# Antibody substitutions against a DUF2293 domain-containing protein

The target is a DUF2293 domain-containing protein from Hyphomicrobiales: MPRTPRKERISRYSHAVVCQHVRKKHPGCPDFAVERIAAEIAGREWKGATLGRAVGIVMQSTLRHLMTEYETLLLHGIDREDARRRVQPKIEAMLAVWKRPPVSAGVVSR

The starting antibody Fv, numbered sequentially along each chain, is: VH: QVQLVQSGAEVKKPGASVKVSCKAFGYISGLSPAHWVRQAPGQGLEWVGWIGPAFGIINYAQKFQGRVTMTRDTSISTAYMELSRLRSDDTAVYYCAREDLLTGALYIWGQGTMVTVSS VL: DIQMTQSPSSVSASVGDRVTIACRASESISDNLNWYQQRPGKAPQLLIYAASSLASGVPSRFSGSGSGTDFTLTINSLQPEDFATYYCQQGRKFPLTFGGGTKLEIK

Co-folded model of the target and the binder:
């Protein structure tokens, strides 16, 4: 097969594969967020993006919408660039939380 | 693949209300905001409003304030737009569209729902 | 609200021609400008996002350029299937607003 440039490569990722990846790399990510991220990634084709990159991109967008006041800022007339900048510290804080195992995962240390 | 399927055409009298549904099929999490855009016969595209994916935060174009209500039912992956106190200049095709979380562009559109308001 | 002015409102052209459509925003929208193609009787389809990036599956004969307030859509070798109406749309702030449209008629 002729070599395809990396930027033009089309990839598709299954819901199950994405869920496995997110749970492995971000064990503190709650199940509802894992489900949303996996659905968004599996529902589209990816041009020039590895699974890891696709997950990172979608995680940023997911946190912005779910865990910050981003949409409220838009409602109040703040442009998208300014709104994204204002909420970015909260996104970074939440990403740090998601990288760690959940404290209350239903397992009690003995 | 995500696909948006809207409810069928409606014929209404002035003063009535209409509720249009937009059901998502495929692998959609509900993360993308649902937008509604209308198009009167022979005319351009007009943004009606938006409902956010997480908390139902809404933003309506000013001309529709007080007459439009956007809701969603996540259990059946369906967004709704209801327009009340209809008048003849509300005659249009009403589209739902999904915003791409990465770009903000409206990359998936429903097939449109014709709403005809006639006396 | 950000007003989007699109010109021309219509254009007739032949297969193989180059066609350019202009879009102007009433204030800077940076590169937050999208283009949509709407064929007769069909829903709009995303053509270009971020002023110059082609959406998936869009032929390379389409290109977009511009930043700030002035934007263009160019079709370099017009094909019969390009008969459609084209809309620009700013995504910088609510309410989202569209240009008035440009109807492209093939001779």
């Amino acid at each position: 097969m002729p070599r395809t440039p990396r930027k033009e490569r089309i990839s598709r990722y299954s819901h199950a594969v994405v869920c496995q990846h997110v749970r492995k790399k971000h064990p503190g990510c709650p199940d509802f967020a894992v489900e949303r991220i996996a659905a968004e990634i599996a529902g589209r084709e990816w041009k020039g993006a590895t699974l890891g990159r696709a997950v990172g991109i979608v995680m940023q967008s997911t946190l912005r919408h779910l865990m910050t006041e981003y949409e409220t800022l838009l409602l109040h007339g703040i442009d998208r660039e300014d709104a994204r900048r204002r909420v970015q510290p909260k996104i970074e804080a939440m990403l740090a939380v998601w990288k760690r195992p959940p404290v209350s995962a239903g397992v009690v240390s003995r | 693949q995500v696909q948006l399927v809207q409810s069928g055409a409606e014929v209404k009298k002035p003063g009535a209300s209409v509720k249009v549904s937009c059901k998502a099929f495929g692998y959609i999490s509900g993360l993308s905001p649902a937008h509604w855009v209308r198009q009167a016969p022979g005319q351009g595209l007009e943004w009606v409003g938006w409902i956010g994916p997480a908390f139902g935060i809404i933003n309506y174009a000013q001309k529709f304030q007080g007459r439009v209500t956007m809701t969603r039912d996540t259990s059946i992956s369906t967004a709704y737009m209801e327009l009340s106190r209809l008048r003849s200049d509300d005659t249009a095709v009403y589209y739902c569209a999904r915003e791409d979380l990465l770009t903000g562009a409206l990359y998936i559109w429903g097939q449109g729902t014709m709403v005809t308001v006639s006396s | 609200d950000i007003q989007m002015t699109q010109s021309p409102s219509s254009v007739s052209a032949s297969v193989g021609d180059r066609v350019t459509i202009a879009c102007r925003a009433s204030e800077s929208i940076s590169d937050n400008l999208n283009w949509y193609q709407q064929r007769p009787g069909k829903a709009p389809q995303l053509l270009i996002y971020a002023a110059s990036s082609l959406a998936s599956g869009v032929p390379s004969r389409f290109s977009g350029s511009g930043s700030g307030t002035d934007f263009t859509l160019t079709i370099n070798s017009l094909q019969p299937e390009d008969f459609a109406t084209y809309y620009c749309q700013q995504g910088r702030k609510f309410p989202l607003t569209f240009g008035g449209g440009t109807k492209l008629e093939i001779k």

All structures and binding outcomes here are computer predictions, not measurements.

## Around target D79 and R80

Problem: What do heavy-chain E99V in CDR-H3 and light-chain G91A in CDR-L3 do to the starting design?

Solution: Together they are expected to hurt badly. Both original residues hold target R80, E99 through a salt bridge and G91 through a backbone hydrogen bond. Valine cannot form that bridge, but the candidate has no reliable modelled placement, and neither substitution can be blamed alone.

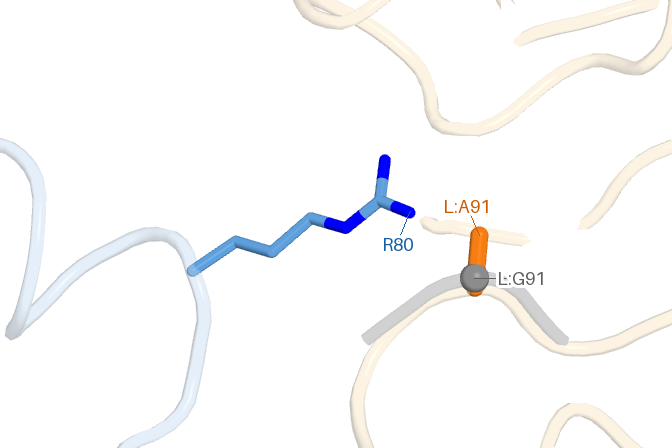
Light-chain G91A beside target R80, overlaid on the earlier pose, with the old side chain gray, the new one orange and the target blue. Only one of the repeated predictions is pictured each time, with dashes for its possible hydrogen bonds; the text follows the consensus of the predictions, so the two can differ.

Problem: How does heavy-chain E99F fare on its own?

Solution: It is expected to hurt. An uncharged ring replaces the carboxylate that pairs with target R80. The missing charge is a likely cause, though how this candidate sits on the target is uncertain.

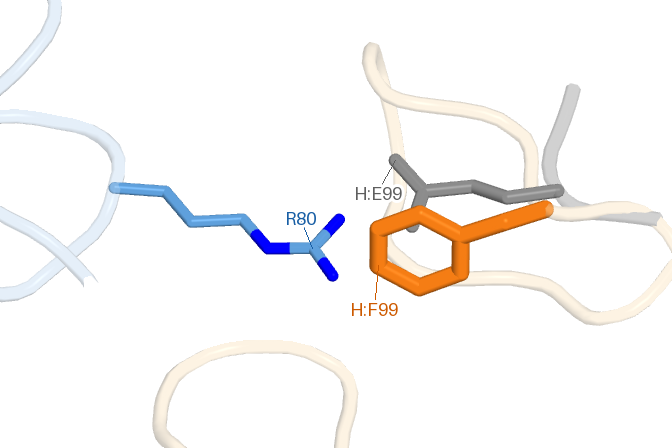
Heavy-chain E99F beside target R80, overlaid on the earlier pose.

Problem: What follows from heavy-chain A54E in CDR-H2 with light-chain K93N in CDR-L3?

Solution: The pair is expected to hurt. In the starting design, A54 grazes target H65 and L66, while K93 lies against target D79. Removing a positive charge beside that aspartate may cost something, but the new contacts are too uncertain to explain the result.

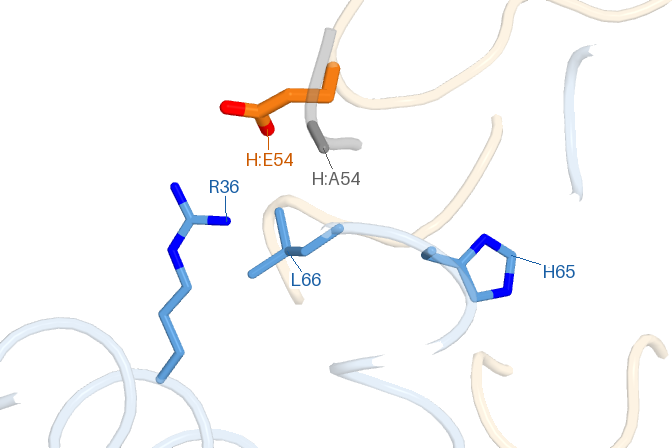
Heavy-chain A54E with target R36, H65 and L66.

## CDR-H1 and CDR-L3

Problem: What happens with heavy-chain Y27V in CDR-H1 and light-chain F94M in CDR-L3?

Solution: Little change is expected. Y27 rests against target A39 and A42, whereas valine only brushes A39. F94 rests against target L74, whereas methionine just reaches target R80. Neither aromatic ring appears essential in this combination.

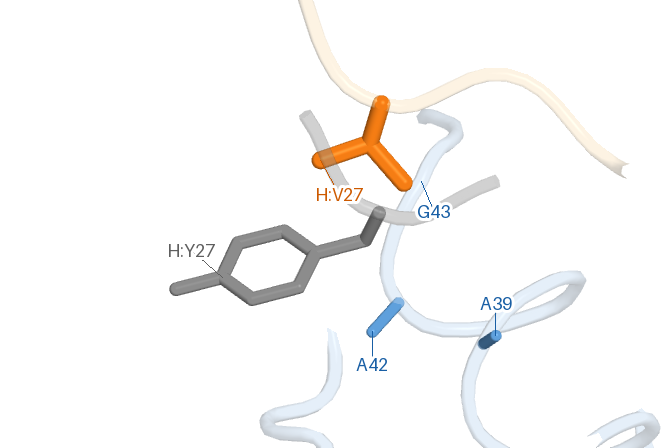
Heavy-chain Y27V with target A39, A42 and G43.

Problem: How does heavy-chain L31F combine with light-chain L96N?

Solution: Predicted binding stays about level, so the start remains the running best. L31 contacts target R36, T62 and L66, and phenylalanine keeps only R36. Light-chain position 96 skims target R80 with either side chain. Heavy-chain L102 picks up target V58, which may offset the losses.

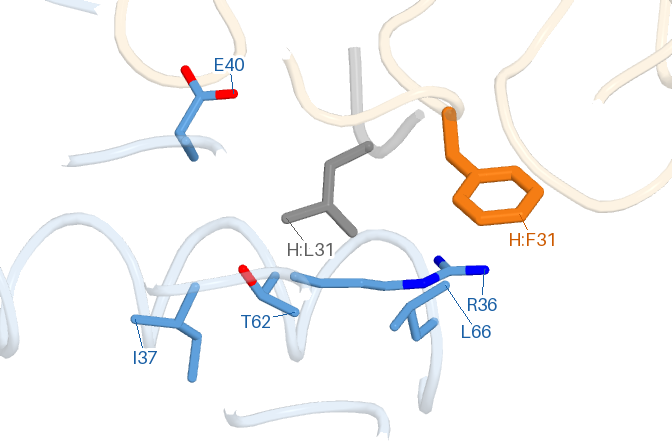
Heavy-chain L31F with target R36, T62 and L66.

Problem: What is the effect of heavy-chain G30D in CDR-H1?

Solution: This substitution is expected to help greatly, and the candidate becomes the running best. Glycine has no lasting target contact, but aspartate forms a salt bridge with R36 on a target helix.

Nearby contacts shift. Heavy-chain L31 trades target R36 for H65, heavy-chain L102 gains target V58, and heavy-chain Y27 and P53 lose target A42 and H65, respectively. The new charge pair probably drives the gain, and replacing glycine may also steady the loop.

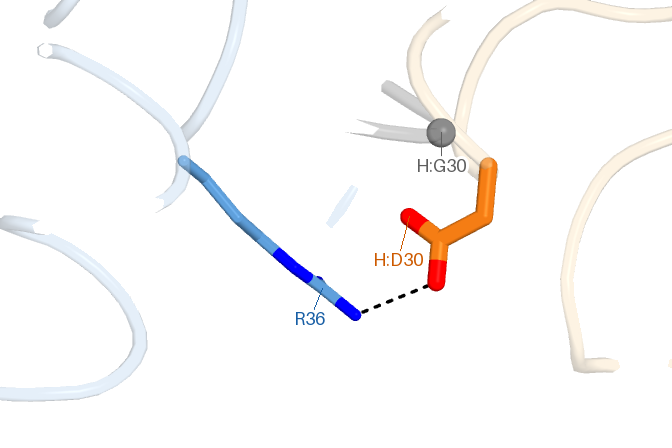
Heavy-chain G30D with target R36.

## CDR-H3 and the surrounding loops

Problem: With heavy-chain D30 carried forward, what do heavy-chain L102E and G104Q do in CDR-H3?

Solution: They are expected to hurt. L102 nestles against target R44, I57 and V58. Glutamate keeps only I57 of these and adds a backbone hydrogen bond to target R84. Where G104 hardly meets target R80, glutamine contacts target R80 and R84 and hydrogen bonds to target Y70.

Despite some added packing elsewhere, the bridge from heavy-chain D30 to target R36 disappears. That loss, or a charge placed on a nonpolar patch, may outweigh the new contacts.

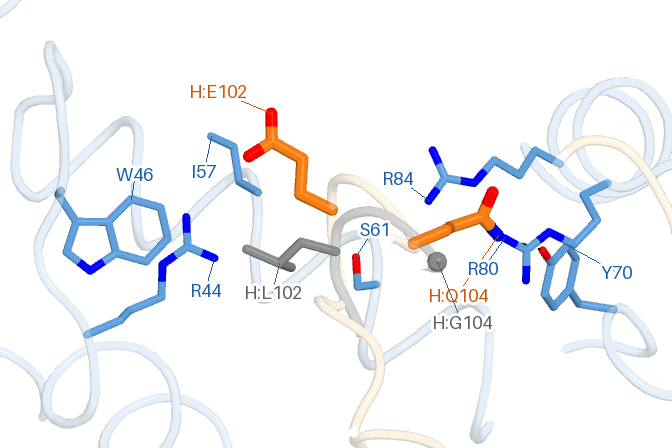
Heavy-chain L102E and G104Q with target R44, I57, Y70, R80 and R84.

Problem: Does heavy-chain Y27H make a difference?

Solution: It is expected to be roughly neutral and is not kept. In the running best, tyrosine touches target A39 and E40 and hydrogen bonds to E40. Histidine makes no stable contact, which suggests that those interactions contribute little.

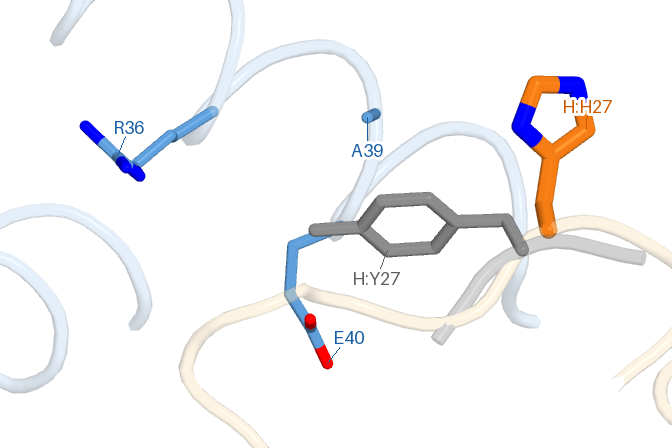
Heavy-chain Y27H with target R36, A39 and E40.

Problem: What does heavy-chain E99W do?

Solution: Tryptophan here is expected to hurt severely. It cannot reproduce the salt bridge to target R80, and no dependable binding arrangement emerges. As with phenylalanine, the likely lesson is that bulk cannot replace the charge, although crowding may also contribute.

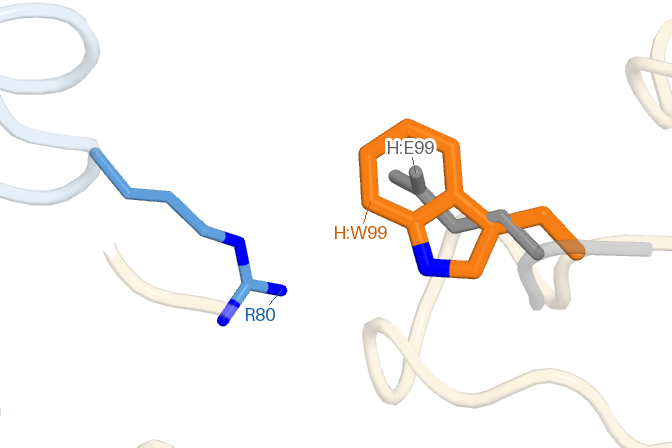
Heavy-chain E99W with target R80.

Problem: How does light-chain F94V compare with the running best?

Solution: The substitution is expected to hurt. Phenylalanine sits against target L74, which valine scarcely reaches, and light-chain D31 now comes close to target E81, another negative charge. The earlier methionine candidate also gives up L74 without a penalty, so that loss is an incomplete explanation. Valine's short, branched shape or the added repulsion may matter.

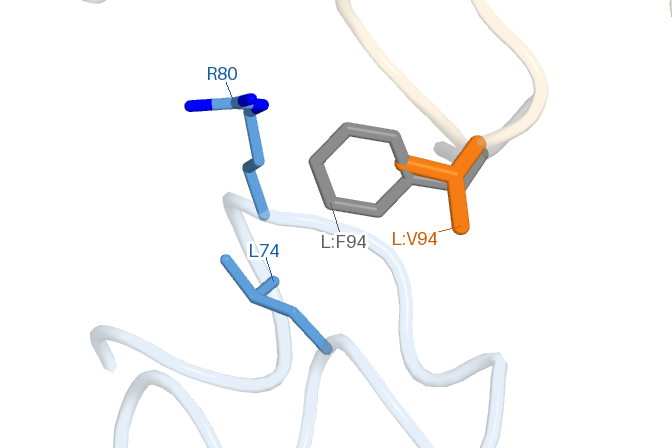
Light-chain F94V with target L74 and R80.

## The heavy-chain loops along the target helices

Problem: What comes of heavy-chain G52S in CDR-H2?

Solution: Serine is expected to help, and it joins D30 in the running best. Glycine makes no consistent contact, while serine hydrogen bonds to target E71. Heavy-chain F55 gains target L66 as heavy-chain P53 loses target E71. A small hydroxyl seems well suited to reaching this carboxylate without crowding it.

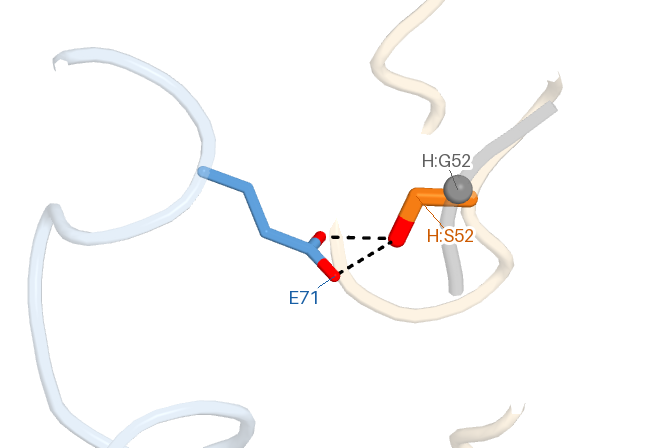
Heavy-chain G52S with target E71.

Problem: What about heavy-chain L101Y in CDR-H3?

Solution: It is expected to hurt. Leucine contacts target H65 and makes a backbone hydrogen bond to target S61. Tyrosine instead lies against target E40 and S61 and hydrogen bonds to E40. Heavy-chain Y27, W50 and F55 lose their packing with target A39, E71 and L66, respectively, so fitting the ring may disturb both other heavy-chain loops.

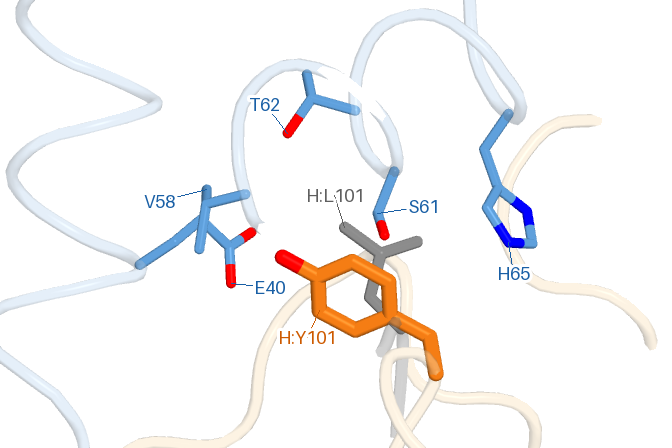
Heavy-chain L101Y with target E40, S61 and H65.

Problem: How does the design respond to heavy-chain Y27R?

Solution: No real change is expected, and tyrosine stays. Arginine retains the contact with target A39 but lacks the hydrogen bond to target E40. Alongside valine and histidine, it points to a tolerant position.

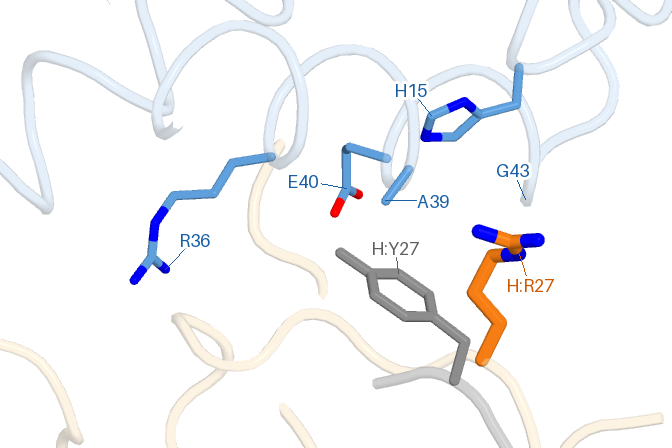
Heavy-chain Y27R with target R36, A39 and E40.

Problem: What does heavy-chain L102F bring?

Solution: Phenylalanine is expected to hurt a great deal. Leucine fits against target R44, W46, I57 and V58. The ring loses W46, keeps the others and adds target E40 and S61. The contacts alone do not explain so large a drop, but a rigid ring may fit this patch poorly.

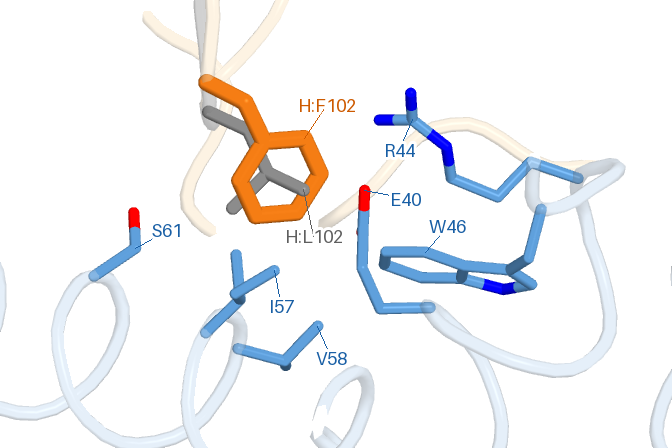
Heavy-chain L102F with target E40, R44, W46, I57, V58 and S61.

Problem: What results from heavy-chain A54K and I58T, both in CDR-H2?

Solution: The pair is expected to help, and both enter the running best. A54 only grazes target H65 and E71, while lysine lies near target R36, a like charge. Heavy-chain position 58 brushes target L75 before and after, and heavy-chain I57 loses target E71. These contacts do not account for the gain, and neither substitution can take sole credit.

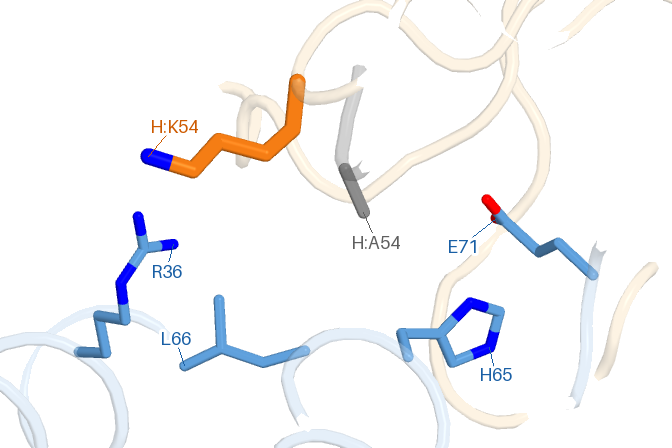
Heavy-chain A54K with target R36, H65, L66 and E71.

## CDR-L3 and the heavy-chain residues near target R36

Problem: What is the outcome of light-chain R92N?

Solution: It is expected neither to help nor to hurt, so arginine stays. R92 packs against target D79 and forms salt bridges with target D79 and E81. Asparagine keeps only the hydrogen bond between its backbone and that of target R80. The bridges therefore seem dispensable, perhaps because water competes for those charges.

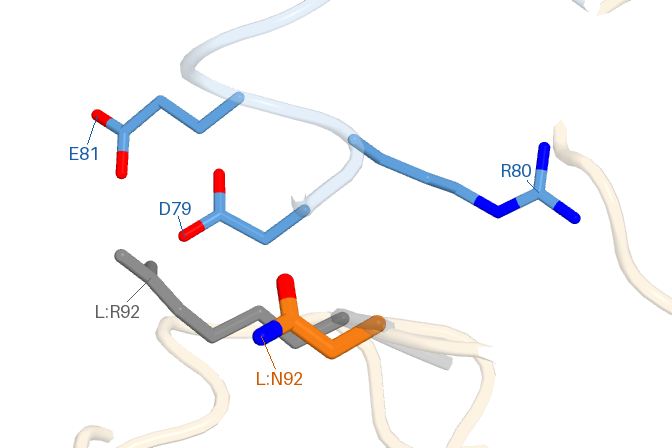
Light-chain R92N with target D79, R80 and E81.

Problem: How do heavy-chain D30E and light-chain R92K fare together?

Solution: They are expected to hurt, although both preserve charge. Glutamate keeps the bridge to target R36 and adds packing against it. Lysine retains the contacts with target D79 and R80 but loses target E81. Since asparagine also loses E81 harmlessly, suspicion falls on the longer acid at heavy-chain position 30, though it is not tested alone.

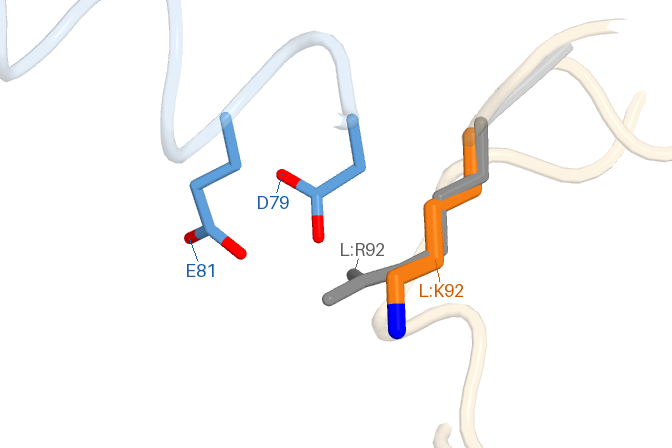
Light-chain R92K with target D79 and E81.

Problem: What happens when heavy-chain K54A accompanies light-chain F94R?

Solution: This combination is expected to hurt. Alanine removes the like charge near target R36 and only skims target H65, while arginine still contacts target L74, as phenylalanine does.

Target R80 loses its bridge to heavy-chain E99 and its hydrogen bond to light-chain G91, gaining a backbone hydrogen bond with heavy-chain T103. Heavy-chain I57 gains target E71 and L75. The new arginine may unsettle target R80, but the two substitutions cannot be separated.

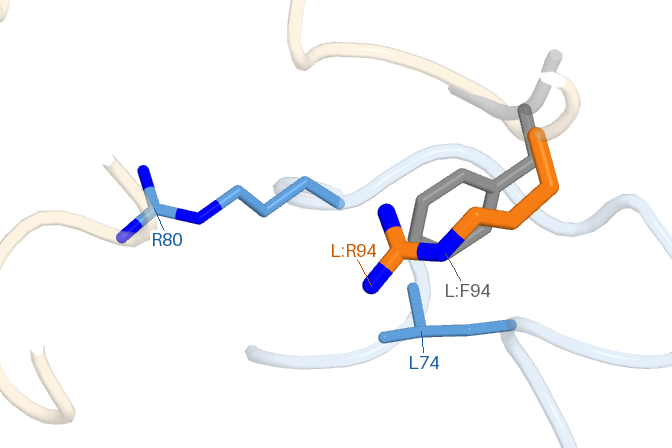
Light-chain F94R with target L74 and R80.

## The whole interface

The best design overall carries heavy-chain G30D, G52S, A54K and I58T. It is predicted to bind far better than the start, with a confidently modelled interface.

Its sequence is: VH: QVQLVQSGAEVKKPGASVKVSCKAFGYISDLSPAHWVRQAPGQGLEWVGWISPKFGITNYAQKFQGRVTMTRDTSISTAYMELSRLRSDDTAVYYCAREDLLTGALYIWGQGTMVTVSS VL: DIQMTQSPSSVSASVGDRVTIACRASESISDNLNWYQQRPGKAPQLLIYAASSLASGVPSRFSGSGSGTDFTLTINSLQPEDFATYYCQQGRKFPLTFGGGTKLEIK

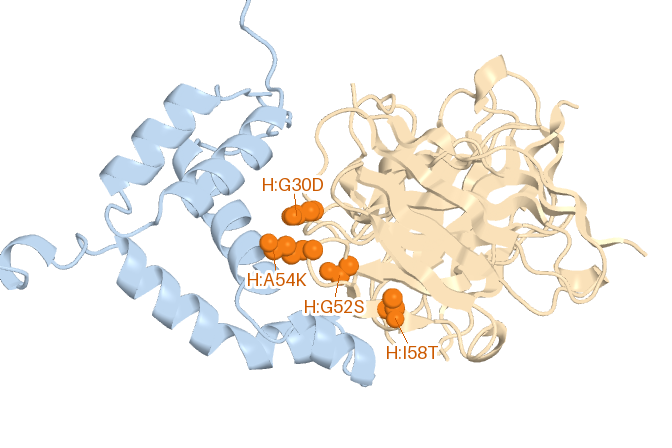
The final complex, with the target pale blue, the binder pale orange and the side chains that differ from the start as orange spheres.

The predictions favor acidic partners for the target's arginines. The best supported are aspartate at heavy-chain position 30 for target R36 and glutamate at heavy-chain position 99 for target R80, which the backbones of light-chain G91 and R92 also hold. Heavy-chain D100 pairs with target R44, though no candidate tests it.

Along the target helices, the predictions favor a small hydrogen bond donor at heavy-chain position 52 for target E71, with leucines at heavy-chain positions 101 and 102 for target H65 and the W46, I57 and V58 patch. Light-chain position 94 does better with phenylalanine than with valine beside target L74. Heavy-chain K54 and T58 are supported only as a pair, while heavy-chain position 27 tolerates varied side chains and light-chain position 92 accepts asparagine.

The predictions disfavor removing the acid at heavy-chain position 99 and placing aromatic rings at heavy-chain positions 99, 101 or 102. They also argue against gaining new contacts at the expense of the salt bridges to target R36 and R80.